# Substitutions in an antibody Fv against inosine/xanthosine triphosphatase

The binder, an antibody Fv, covers a patch of inosine/xanthosine triphosphatase made up of the N-terminal strand, a neighboring strand, one face of a helix and the adjoining loops. Charged and hydrophobic side chains lie close together on this surface. Every structure described here, like every gain, loss or lack of change, is a computed estimate and not a measurement.

Target sequence: MMKRVIVASKNPVKVKATQIGFESMFDQQKFVFEGVEVGSGVSDQPMGDEETFNGAYNRAVKAREQFSNADFWVGIEGGNIAHNPTEMEAMAWIVVLNQTKMGKARTAGFFLPKKCLVLK

Starting design: VH: EVKLVESGEGLVKPGGSLKLSCAASGFTIDDKQMSWVRQTPEKRLDWVAYIMAFTDTKYYADTVKGRFTISRDNARNTLYLQMSSLKSEDTAMYYCTRVVFAQGTEIFDVWGTGTTVTVSS VL: DIVMTQSQKFMSTSVGDRVSVTCKASQNIGNNLAWYQQKSGQSPKVVIYSASNRASGVPDRFTGSGSGTDFTLTISNVQSEDLAEYFCHQDRNLPATFGGGTKLEIK

A model of the two together, with the target as the first chain:
């Protein structure tokens, strides 16, 4: 059976990343990937780990509600974490839903240069 | 203009080998799922193989598994089908196709003109 | 394997009529069905995908219907250029499979 994966973004980079991840983990299974437009329910640039996760989660859930004829729904949300006034970390959350279960992963972060924080 | 053109037609005896090529123009194949589909003399259409974008993960119909290999050369923008251990039932017009995913369905949205493979003793 | 059955090999019709081409899947495929048109001497081209969506450039006299196991391609107000063979195709399971085809003749 070909498995259907809905990516809750039309961004080709996110769709490609999802494909690479799924095919690496399940090399004997054919998947079909479709990017769709859904809203995150958070700000355009989420601040904090929880807001970023909620954005990814909300995208996956909305995709499952709107495109129910699939096997997996994937949400990806980038965000920032302010650790103190001079340190900001950029990262992303990835949420994968099937009908009953959720998987989640957070990318490694990188710290924004100090001059980018001053210029904002 | 988006275009696919196959080549490598041949008459081959059973057990023989043949390599088909498919030149793409108007788009790059490296970010596309590509496929081979064949049409028998009786006009029956049979899916043969898929190659996935980026990863080059390959899928084959059971009737050709172990005998045919799909591959591509992104630098030449060319798809290949290496056929070996050919049988009379492999006689067909071979089409190169581009695959897109639309509203939950994979479709063959671009087809080449076809190239003929004949396997007879 | 999912067997796709087009029970009519040939159908005859007249310009202006309505014709329906049927396709039956051996198991439930939801709406994972496409219709392909092939004119003599040409490669196939998709006309309907996801059971009911028209492909770009396809006239609205072509409609697809059905889900699950029973599917229909309907051509209303048939035109002479609709002379072709029509194939259904499922992509629910590997191997992806085609129906045997229905050749439409315009008299």
């Amino acid at each position: 059976m070909m498995k259907r994966v809905i990516v809750a973004s039309k961004n080709p980079v996110k769709v490609k990343a999802t494909q690479i991840g799924f095919e690496s983990m399940f090399d004997q299974q054919k998947f079909v990937f479709e990017g769709v437009e859904v809203g995150s329910g958070v700000s355009d640039q989420p601040m904090g780990d929880e807001e970023t996760f909620n954005g990814a989660y909300n995208r996956a859930v909305k995709a499952r509600e709107q495109f129910s004829n699939a096997d997996f729904w994937v949400g990806i949300e980038g965000g920032n974490i302010a650790h103190n006034p001079t340190e900001m970390e950029a990262m992303a959350w990835i949420v994968v839903l099937n009908q009953t279960k959720m998987g989640k992963a957070r990318t490694a972060g990188f710290f924004l240069p100090k001059k980018c924080l001053v210029l904002k | 203009e988006v275009k696919l053109v196959e080549s490598g037609e041949g008459l081959v005896k059973p057990g023989g080998s043949l390599k088909l090529s498919c030149a793409a123009s108007g788009f790059t194949i490296d970010d596309k799922q590509m496929s081979w589909v064949r049409q028998t003399p009786e006009k029956r259409l049979d899916w043969v193989a898929y190659i996935m974008a980026f990863t080059d993960t390959k899928y084959y119909a059971d009737t050709v598994k172990g005998r045919f290999t799909i591959s591509r050369d992104n630098a030449r923008n060319t798809l290949y089908l290496q056929m070996s251990s050919l049988k009379s039932e492999d006689t067909a017009m071979y089409y190169c196709t581009r695959v897109v995913f639309a509203q939950g369905t994979e479709i063959f949205d671009v087809w080449g003109t076809g190239t003929t493979v004949t396997v007879s003793s | 394997d999912i067997v796709m059955t087009q029970s009519q090999k040939f159908m005859s019709t007249s310009v202006g009529d309505r014709v329906s081409v049927t396709c039956k899947a051996s198991q439930n495929i939801g709406n994972n069905l496409a219709w392909y048109q092939q004119k003599s001497g040409q490669s196939p081209k998709v006309v309907i995908y996801s059971a009911s969506n028209r492909a770009s450039g396809v006239p609205d006299r072509f409609t697809g219907s059905g889900s699950g196991t029973d599917f229909t391609l309907t051509i209303s107000n048939v035109q002479s250029e609709d002379l072709a063979e029509y194939f259904c195709h499922q992509d629910r399971n590997l191997p992806a499979t085609f129906g045997g085809g229905t050749k439409l003749e315009i008299k």

Binder residues are marked HC (heavy chain) or LC (light chain), and unmarked residues belong to the target. Numbering runs sequentially along each chain and follows no antibody scheme. Each round tests a substitution against the current lead, which at first is the starting design.

## Round 1: HC p.Tyr59Met

HC Tyr59, in CDR-H2, lies against Gln29 and Lys30 and hydrogen-bonds to the Gln29 backbone. Replacing it with methionine gives a predicted loss. The variant cannot be placed on the target with confidence, so its contacts are unknown. Methionine lacks both the ring and the hydroxyl, and either could matter.

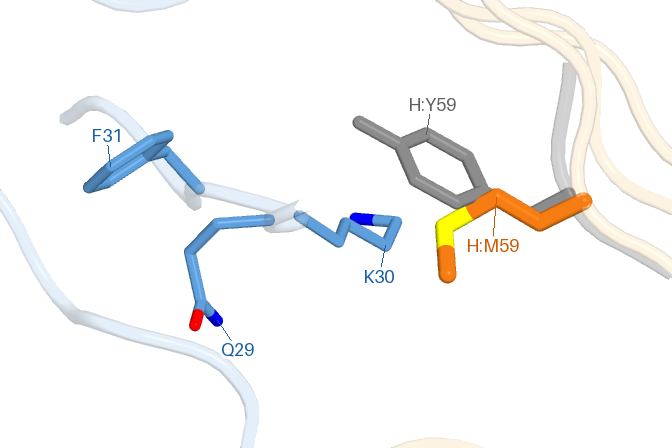
HC p.Tyr59Met laid onto the earlier design's pose near Gln29, Lys30 and Phe31, with the old side chain gray, the new one orange and target residues blue. These views use one predicted model apiece and draw its polar contacts as dashes; the discussion ignores those that don't recur across predictions.

## Round 2: LC p.Asn31Asp

In CDR-L1, LC Asn31 forms a hydrogen bond with Asn69. Aspartate leaves predicted binding about the same. It only grazes Asn69, which suggests that the original bond contributes little.

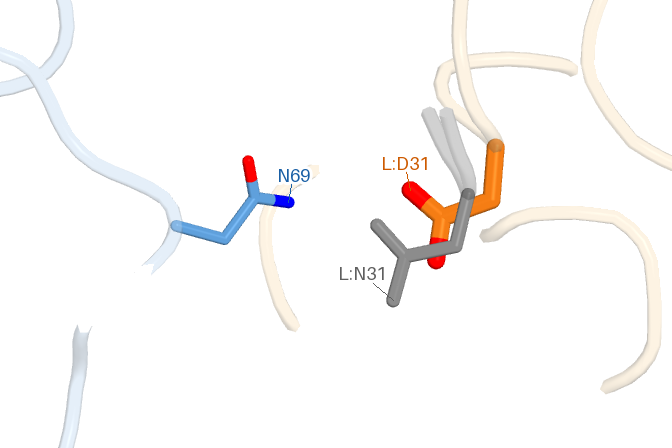
LC p.Asn31Asp beside Asn69.

## Round 3: HC p.Gln103Tyr

HC Gln103, in CDR-H3, makes only faint contact with Glu34. Tyrosine here is computed to be neutral, and the current lead stays. Its backbone hydrogen-bonds to Glu34, but the ring finds no packing partner on the target.

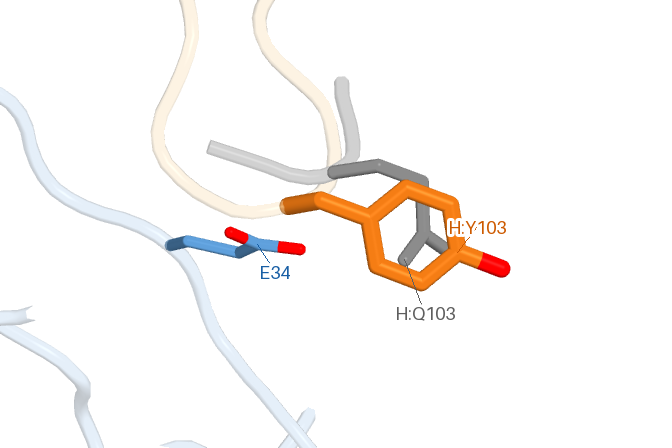
HC p.Gln103Tyr next to Glu34.

## Round 4: LC p.Arg92Gln

LC Arg92, in CDR-L3, pairs with Met2 through a hydrogen bond between the two backbones. The glutamine variant is a poorer predicted binder. Its pose is too uncertain to interpret, and the original backbone contact does not explain why the side chain should matter.

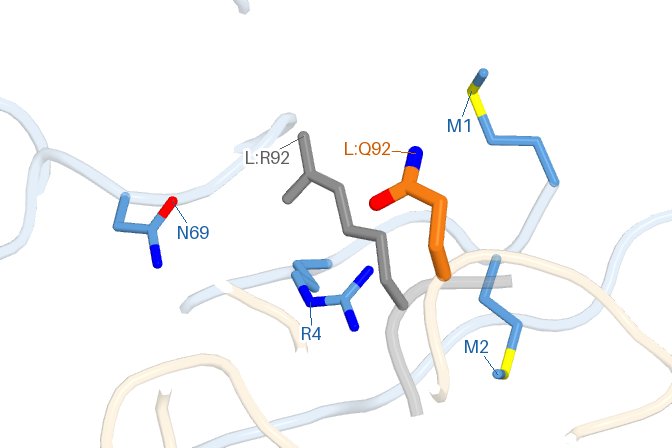
LC p.Arg92Gln with Met1, Met2, Arg4 and Asn69.

## Round 5: HC p.Tyr59Ile

Isoleucine takes the place of HC Tyr59, which rests on Gln29 and Lys30 and bonds to the Gln29 backbone. This variant is predicted to bind more weakly. Again no reliable pose emerges. Since neither a flexible nor a branched hydrophobic side chain stands in for tyrosine, hydrophobicity alone is probably not enough here.

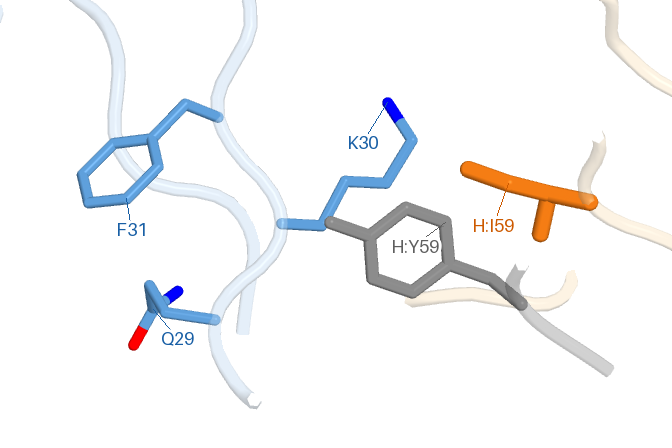
HC p.Tyr59Ile near Gln29, Lys30 and Phe31.

## Round 6: HC p.Thr57Lys

HC Thr57, in CDR-H2, hydrogen-bonds to Glu23 on the helix. With lysine there is no appreciable predicted change. The longer side chain lies along Glu23 and Asp27 and bonds to the backbones of Phe26 and Asp27. These contacts may simply offset the lost bond to Glu23, and the substitution is not kept.

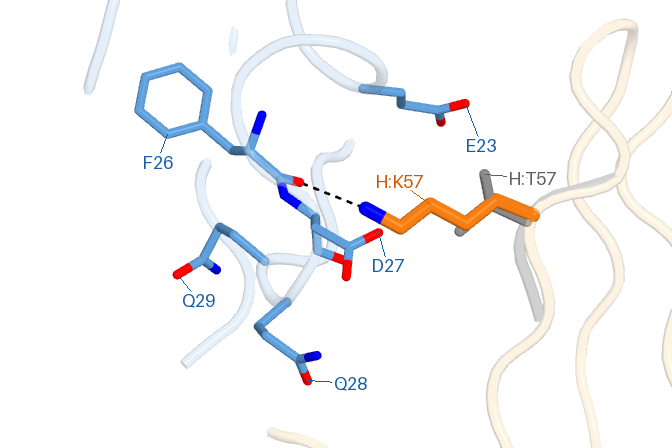
HC p.Thr57Lys with Glu23, Phe26, Asp27, Gln28 and Gln29.

## Round 7: HC p.Phe101Val

The ring of HC Phe101, in CDR-H3, sits against Arg4, Val32 and Glu34, spanning both strands. Valine brings a large predicted gain, and this variant becomes the current lead.

HC Val101 still packs against Val32 and Glu34 but no longer against Arg4, while HC Gln103 gains a backbone hydrogen bond to Glu34. A similar bond brings no benefit in round 3, so it is unlikely to be the whole explanation. More plausibly, the ring is too bulky and the smaller side chain lets the loop settle against the strands.

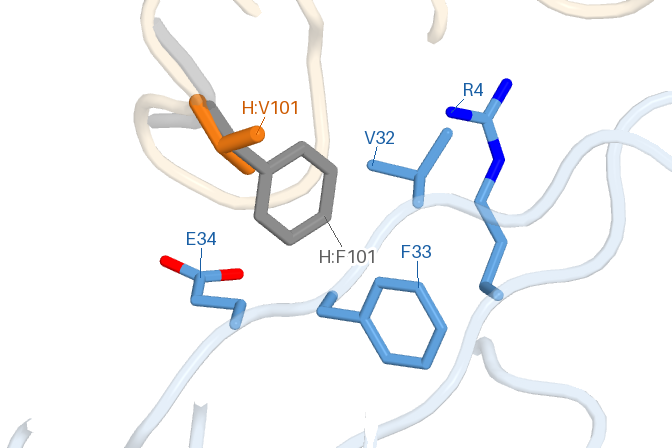
HC p.Phe101Val with Arg4, Val32, Phe33 and Glu34.

## Round 8: HC p.Met52Gln

In the current lead, HC Met52 of CDR-H2 just brushes Gln19, Glu23, Lys30 and Phe31. The change to glutamine is computed to be unfavorable. HC Gln52 packs against Glu23 and hydrogen-bonds to it, and HC Gln33 gains a bond to Lys30, but HC Tyr59 loses its packing against Gln29. The new bonds may not repay the cost of stripping water from polar groups and disturbing the tyrosine.

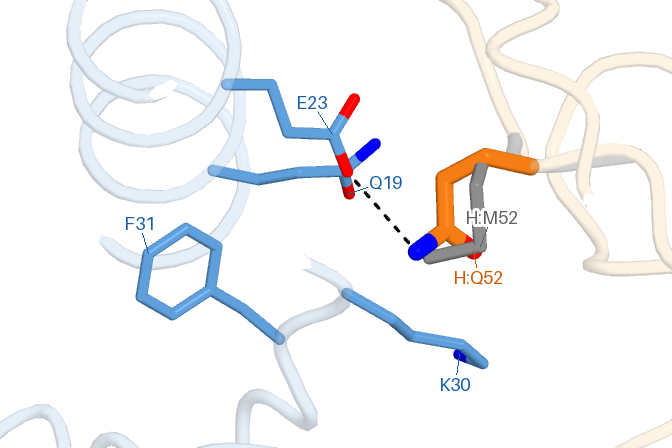
HC p.Met52Gln among Gln19, Glu23, Lys30 and Phe31.

## Round 9: HC p.Gln103Glu

HC Gln103 now holds Glu34 through a backbone hydrogen bond. Glutamate proves neutral in the prediction. The bond persists, and as tyrosine also makes little difference, this position seems to engage the target through its main chain.

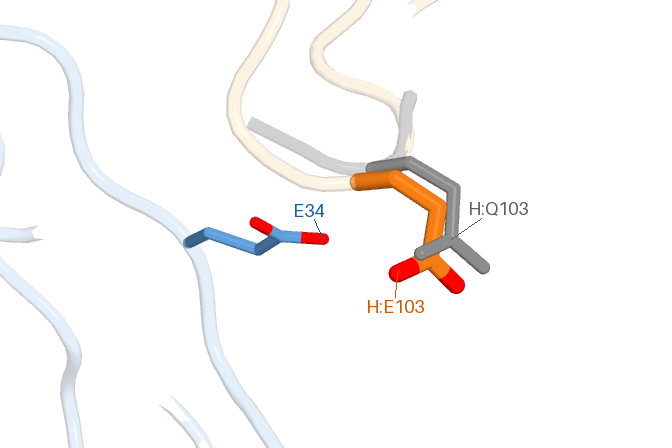
HC p.Gln103Glu beside Glu34.

## Round 10: LC p.Arg92Ile

This substitution puts isoleucine at LC Arg92, whose backbone bonds to that of Met2. The result is a predicted loss. The bond survives, and LC Asn93 adds another to the Met1 backbone, so the contacts do not account for the decline.

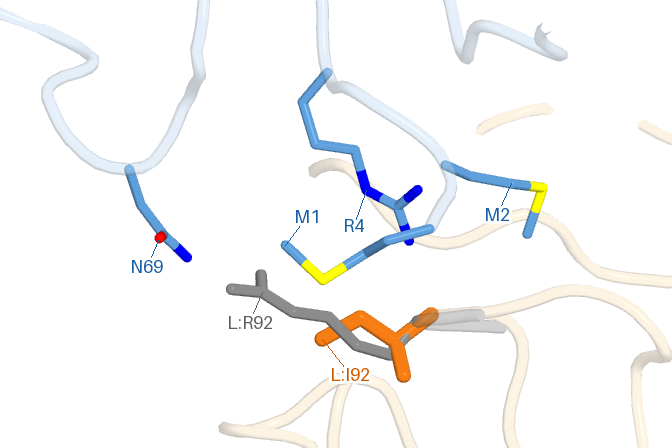
LC p.Arg92Ile with Met1, Met2, Arg4 and Asn69.

## Round 11: HC p.Gly104Leu

HC Gly104, in CDR-H3, has no side chain and makes backbone hydrogen bonds to Arg4 and Glu34. The leucine variant is predicted to bind more tightly and takes over as the current lead.

Both bonds remain, and the new side chain nestles against Arg4, Ile6 and Ala70. Leucine probably covers a nonpolar patch that glycine leaves bare, adding buried surface without sacrificing the main-chain contacts.

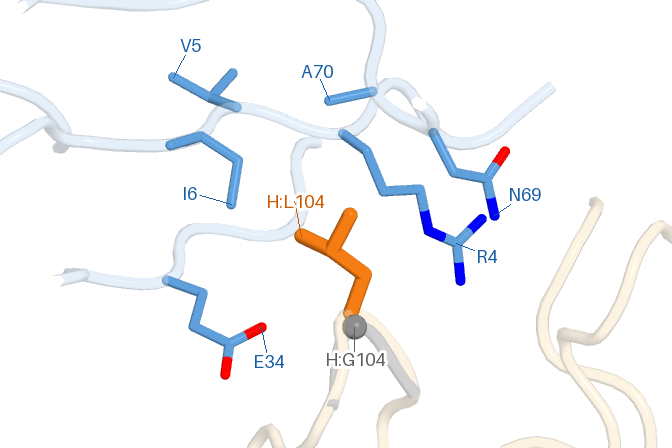
HC p.Gly104Leu with Arg4, Val5, Ile6, Glu34, Asn69 and Ala70.

## Round 12: HC p.Phe54Tyr

HC Phe54, in CDR-H2, leans on Lys16 of the helix. Tyrosine is neither a better nor a poorer predicted binder at this position, so phenylalanine stays. The new ring makes the same contact, and its hydroxyl appears to find no partner on the target.

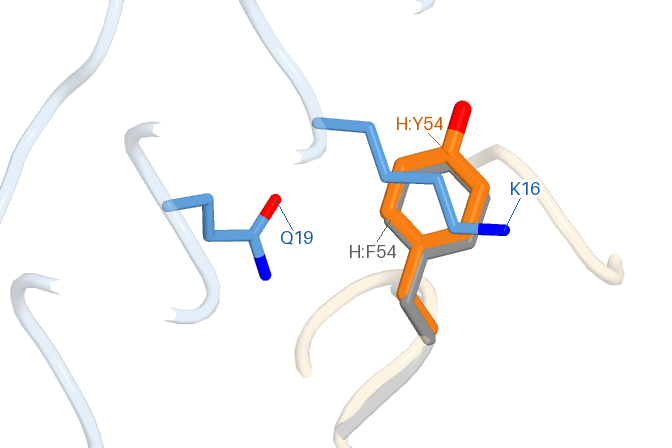
HC p.Phe54Tyr near Lys16 and Gln19.

## Round 13: HC p.Val101Phe

HC Val101 packs against Val32 and Glu34, and this substitution restores the starting residue with HC Leu104 now present. A large predicted loss follows. The ring packs only against Val32, and HC Glu106 loses its own packing there. Together with round 7, this suggests that phenylalanine crowds the loop whether HC position 104 holds glycine or leucine.

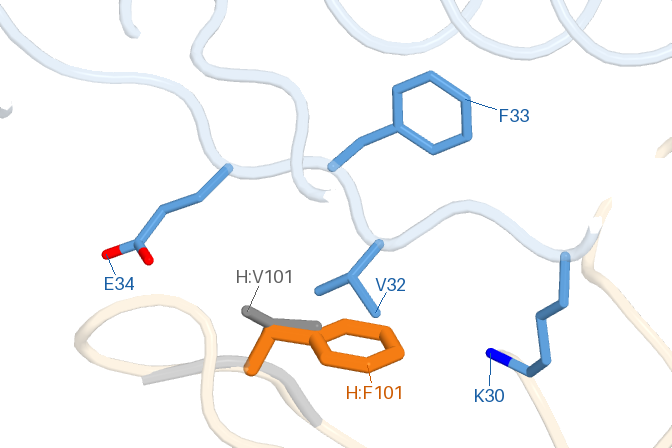
HC p.Val101Phe with Lys30, Val32, Phe33 and Glu34.

## Round 14: HC p.Leu104Glu

HC Leu104 lies against Arg4, Ile6 and Ala70, with backbone bonds to Arg4 and Glu34. Glutamate is computed to be unfavorable. It keeps the Ile6 packing and the bond to Glu34, but gives up the Arg4 and Ala70 contacts and puts a negative charge near Glu34. Elsewhere, LC Asn32 gains a hydrogen bond to Arg4 and LC Asn31 loses its bond to Asn69. Charge repulsion and reduced nonpolar packing are the likely causes.

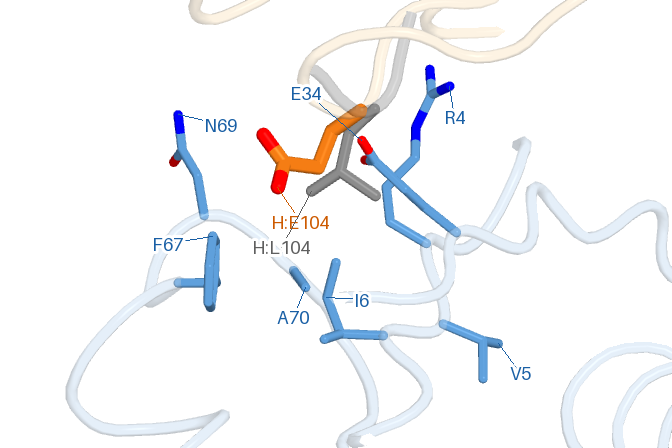
HC p.Leu104Glu with Arg4, Val5, Ile6, Glu34, Phe67, Asn69 and Ala70.

## Round 15: LC p.Arg92Tyr

Tyrosine replaces LC Arg92, the backbone partner of Met2. Predicted binding is essentially unchanged, and arginine is retained. The backbone of LC Tyr92 bonds to Arg4 instead, while LC Asn93 bonds to the Met2 backbone. A positive charge is thus apparently not required. Large side chains with a flat end group may suit the position, though the contacts do not establish this.

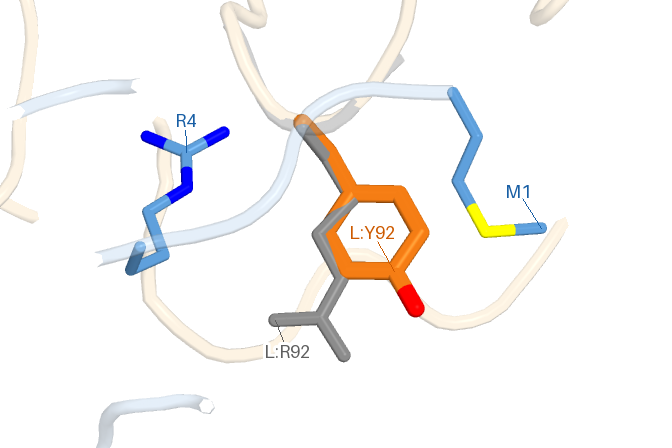
LC p.Arg92Tyr near Met1 and Arg4.

## Final design: HC p.Phe101Val/p.Gly104Leu

The best design overall is the lead from round 11, with both of its substitutions in CDR-H3. It is a far better predicted binder than the starting design, and its interface is modelled with confidence.

Final sequence: VH: EVKLVESGEGLVKPGGSLKLSCAASGFTIDDKQMSWVRQTPEKRLDWVAYIMAFTDTKYYADTVKGRFTISRDNARNTLYLQMSSLKSEDTAMYYCTRVVVAQLTEIFDVWGTGTTVTVSS VL: DIVMTQSQKFMSTSVGDRVSVTCKASQNIGNNLAWYQQKSGQSPKVVIYSASNRASGVPDRFTGSGSGTDFTLTISNVQSEDLAEYFCHQDRNLPATFGGGTKLEIK

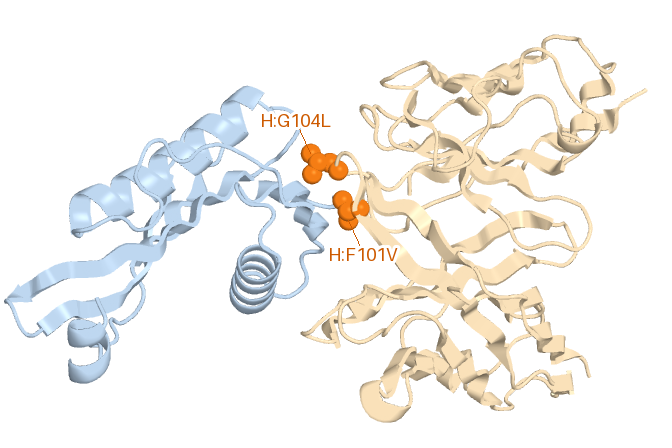
The whole final complex, with the target pale blue, the binder pale orange and the side chains of HC p.Phe101Val/p.Gly104Leu as orange spheres.

## What this target wants from a binder

On the strands, the predictions favor a compact hydrophobic residue such as valine at HC 101, against Val32 and Glu34. They also favor leucine at HC 104, reaching Ile6 and Ala70 while its backbone bonds to Arg4 and Glu34. Beside the Gln29 and Lys30 loop they prefer tyrosine at HC 59, and near the helix, methionine over glutamine at HC 52. LC 92 does best with arginine or tyrosine.

The modelled interface also includes salt bridges from HC Glu106 to Lys30 and from LC Asp91 to Arg4, along with a hydrogen bond from HC Thr55 to Glu23, though no round tests these residues. HC 54, HC 57, HC 103 and LC 31 tolerate the substitutions tried without benefiting.

The predictions argue against phenylalanine at HC 101, an acid at HC 104, methionine or isoleucine at HC 59, and glutamine or isoleucine at LC 92. Extra hydrogen bonds alone are a poor guide here, since both computed gains come from adjusting the size of a nonpolar residue facing the strands.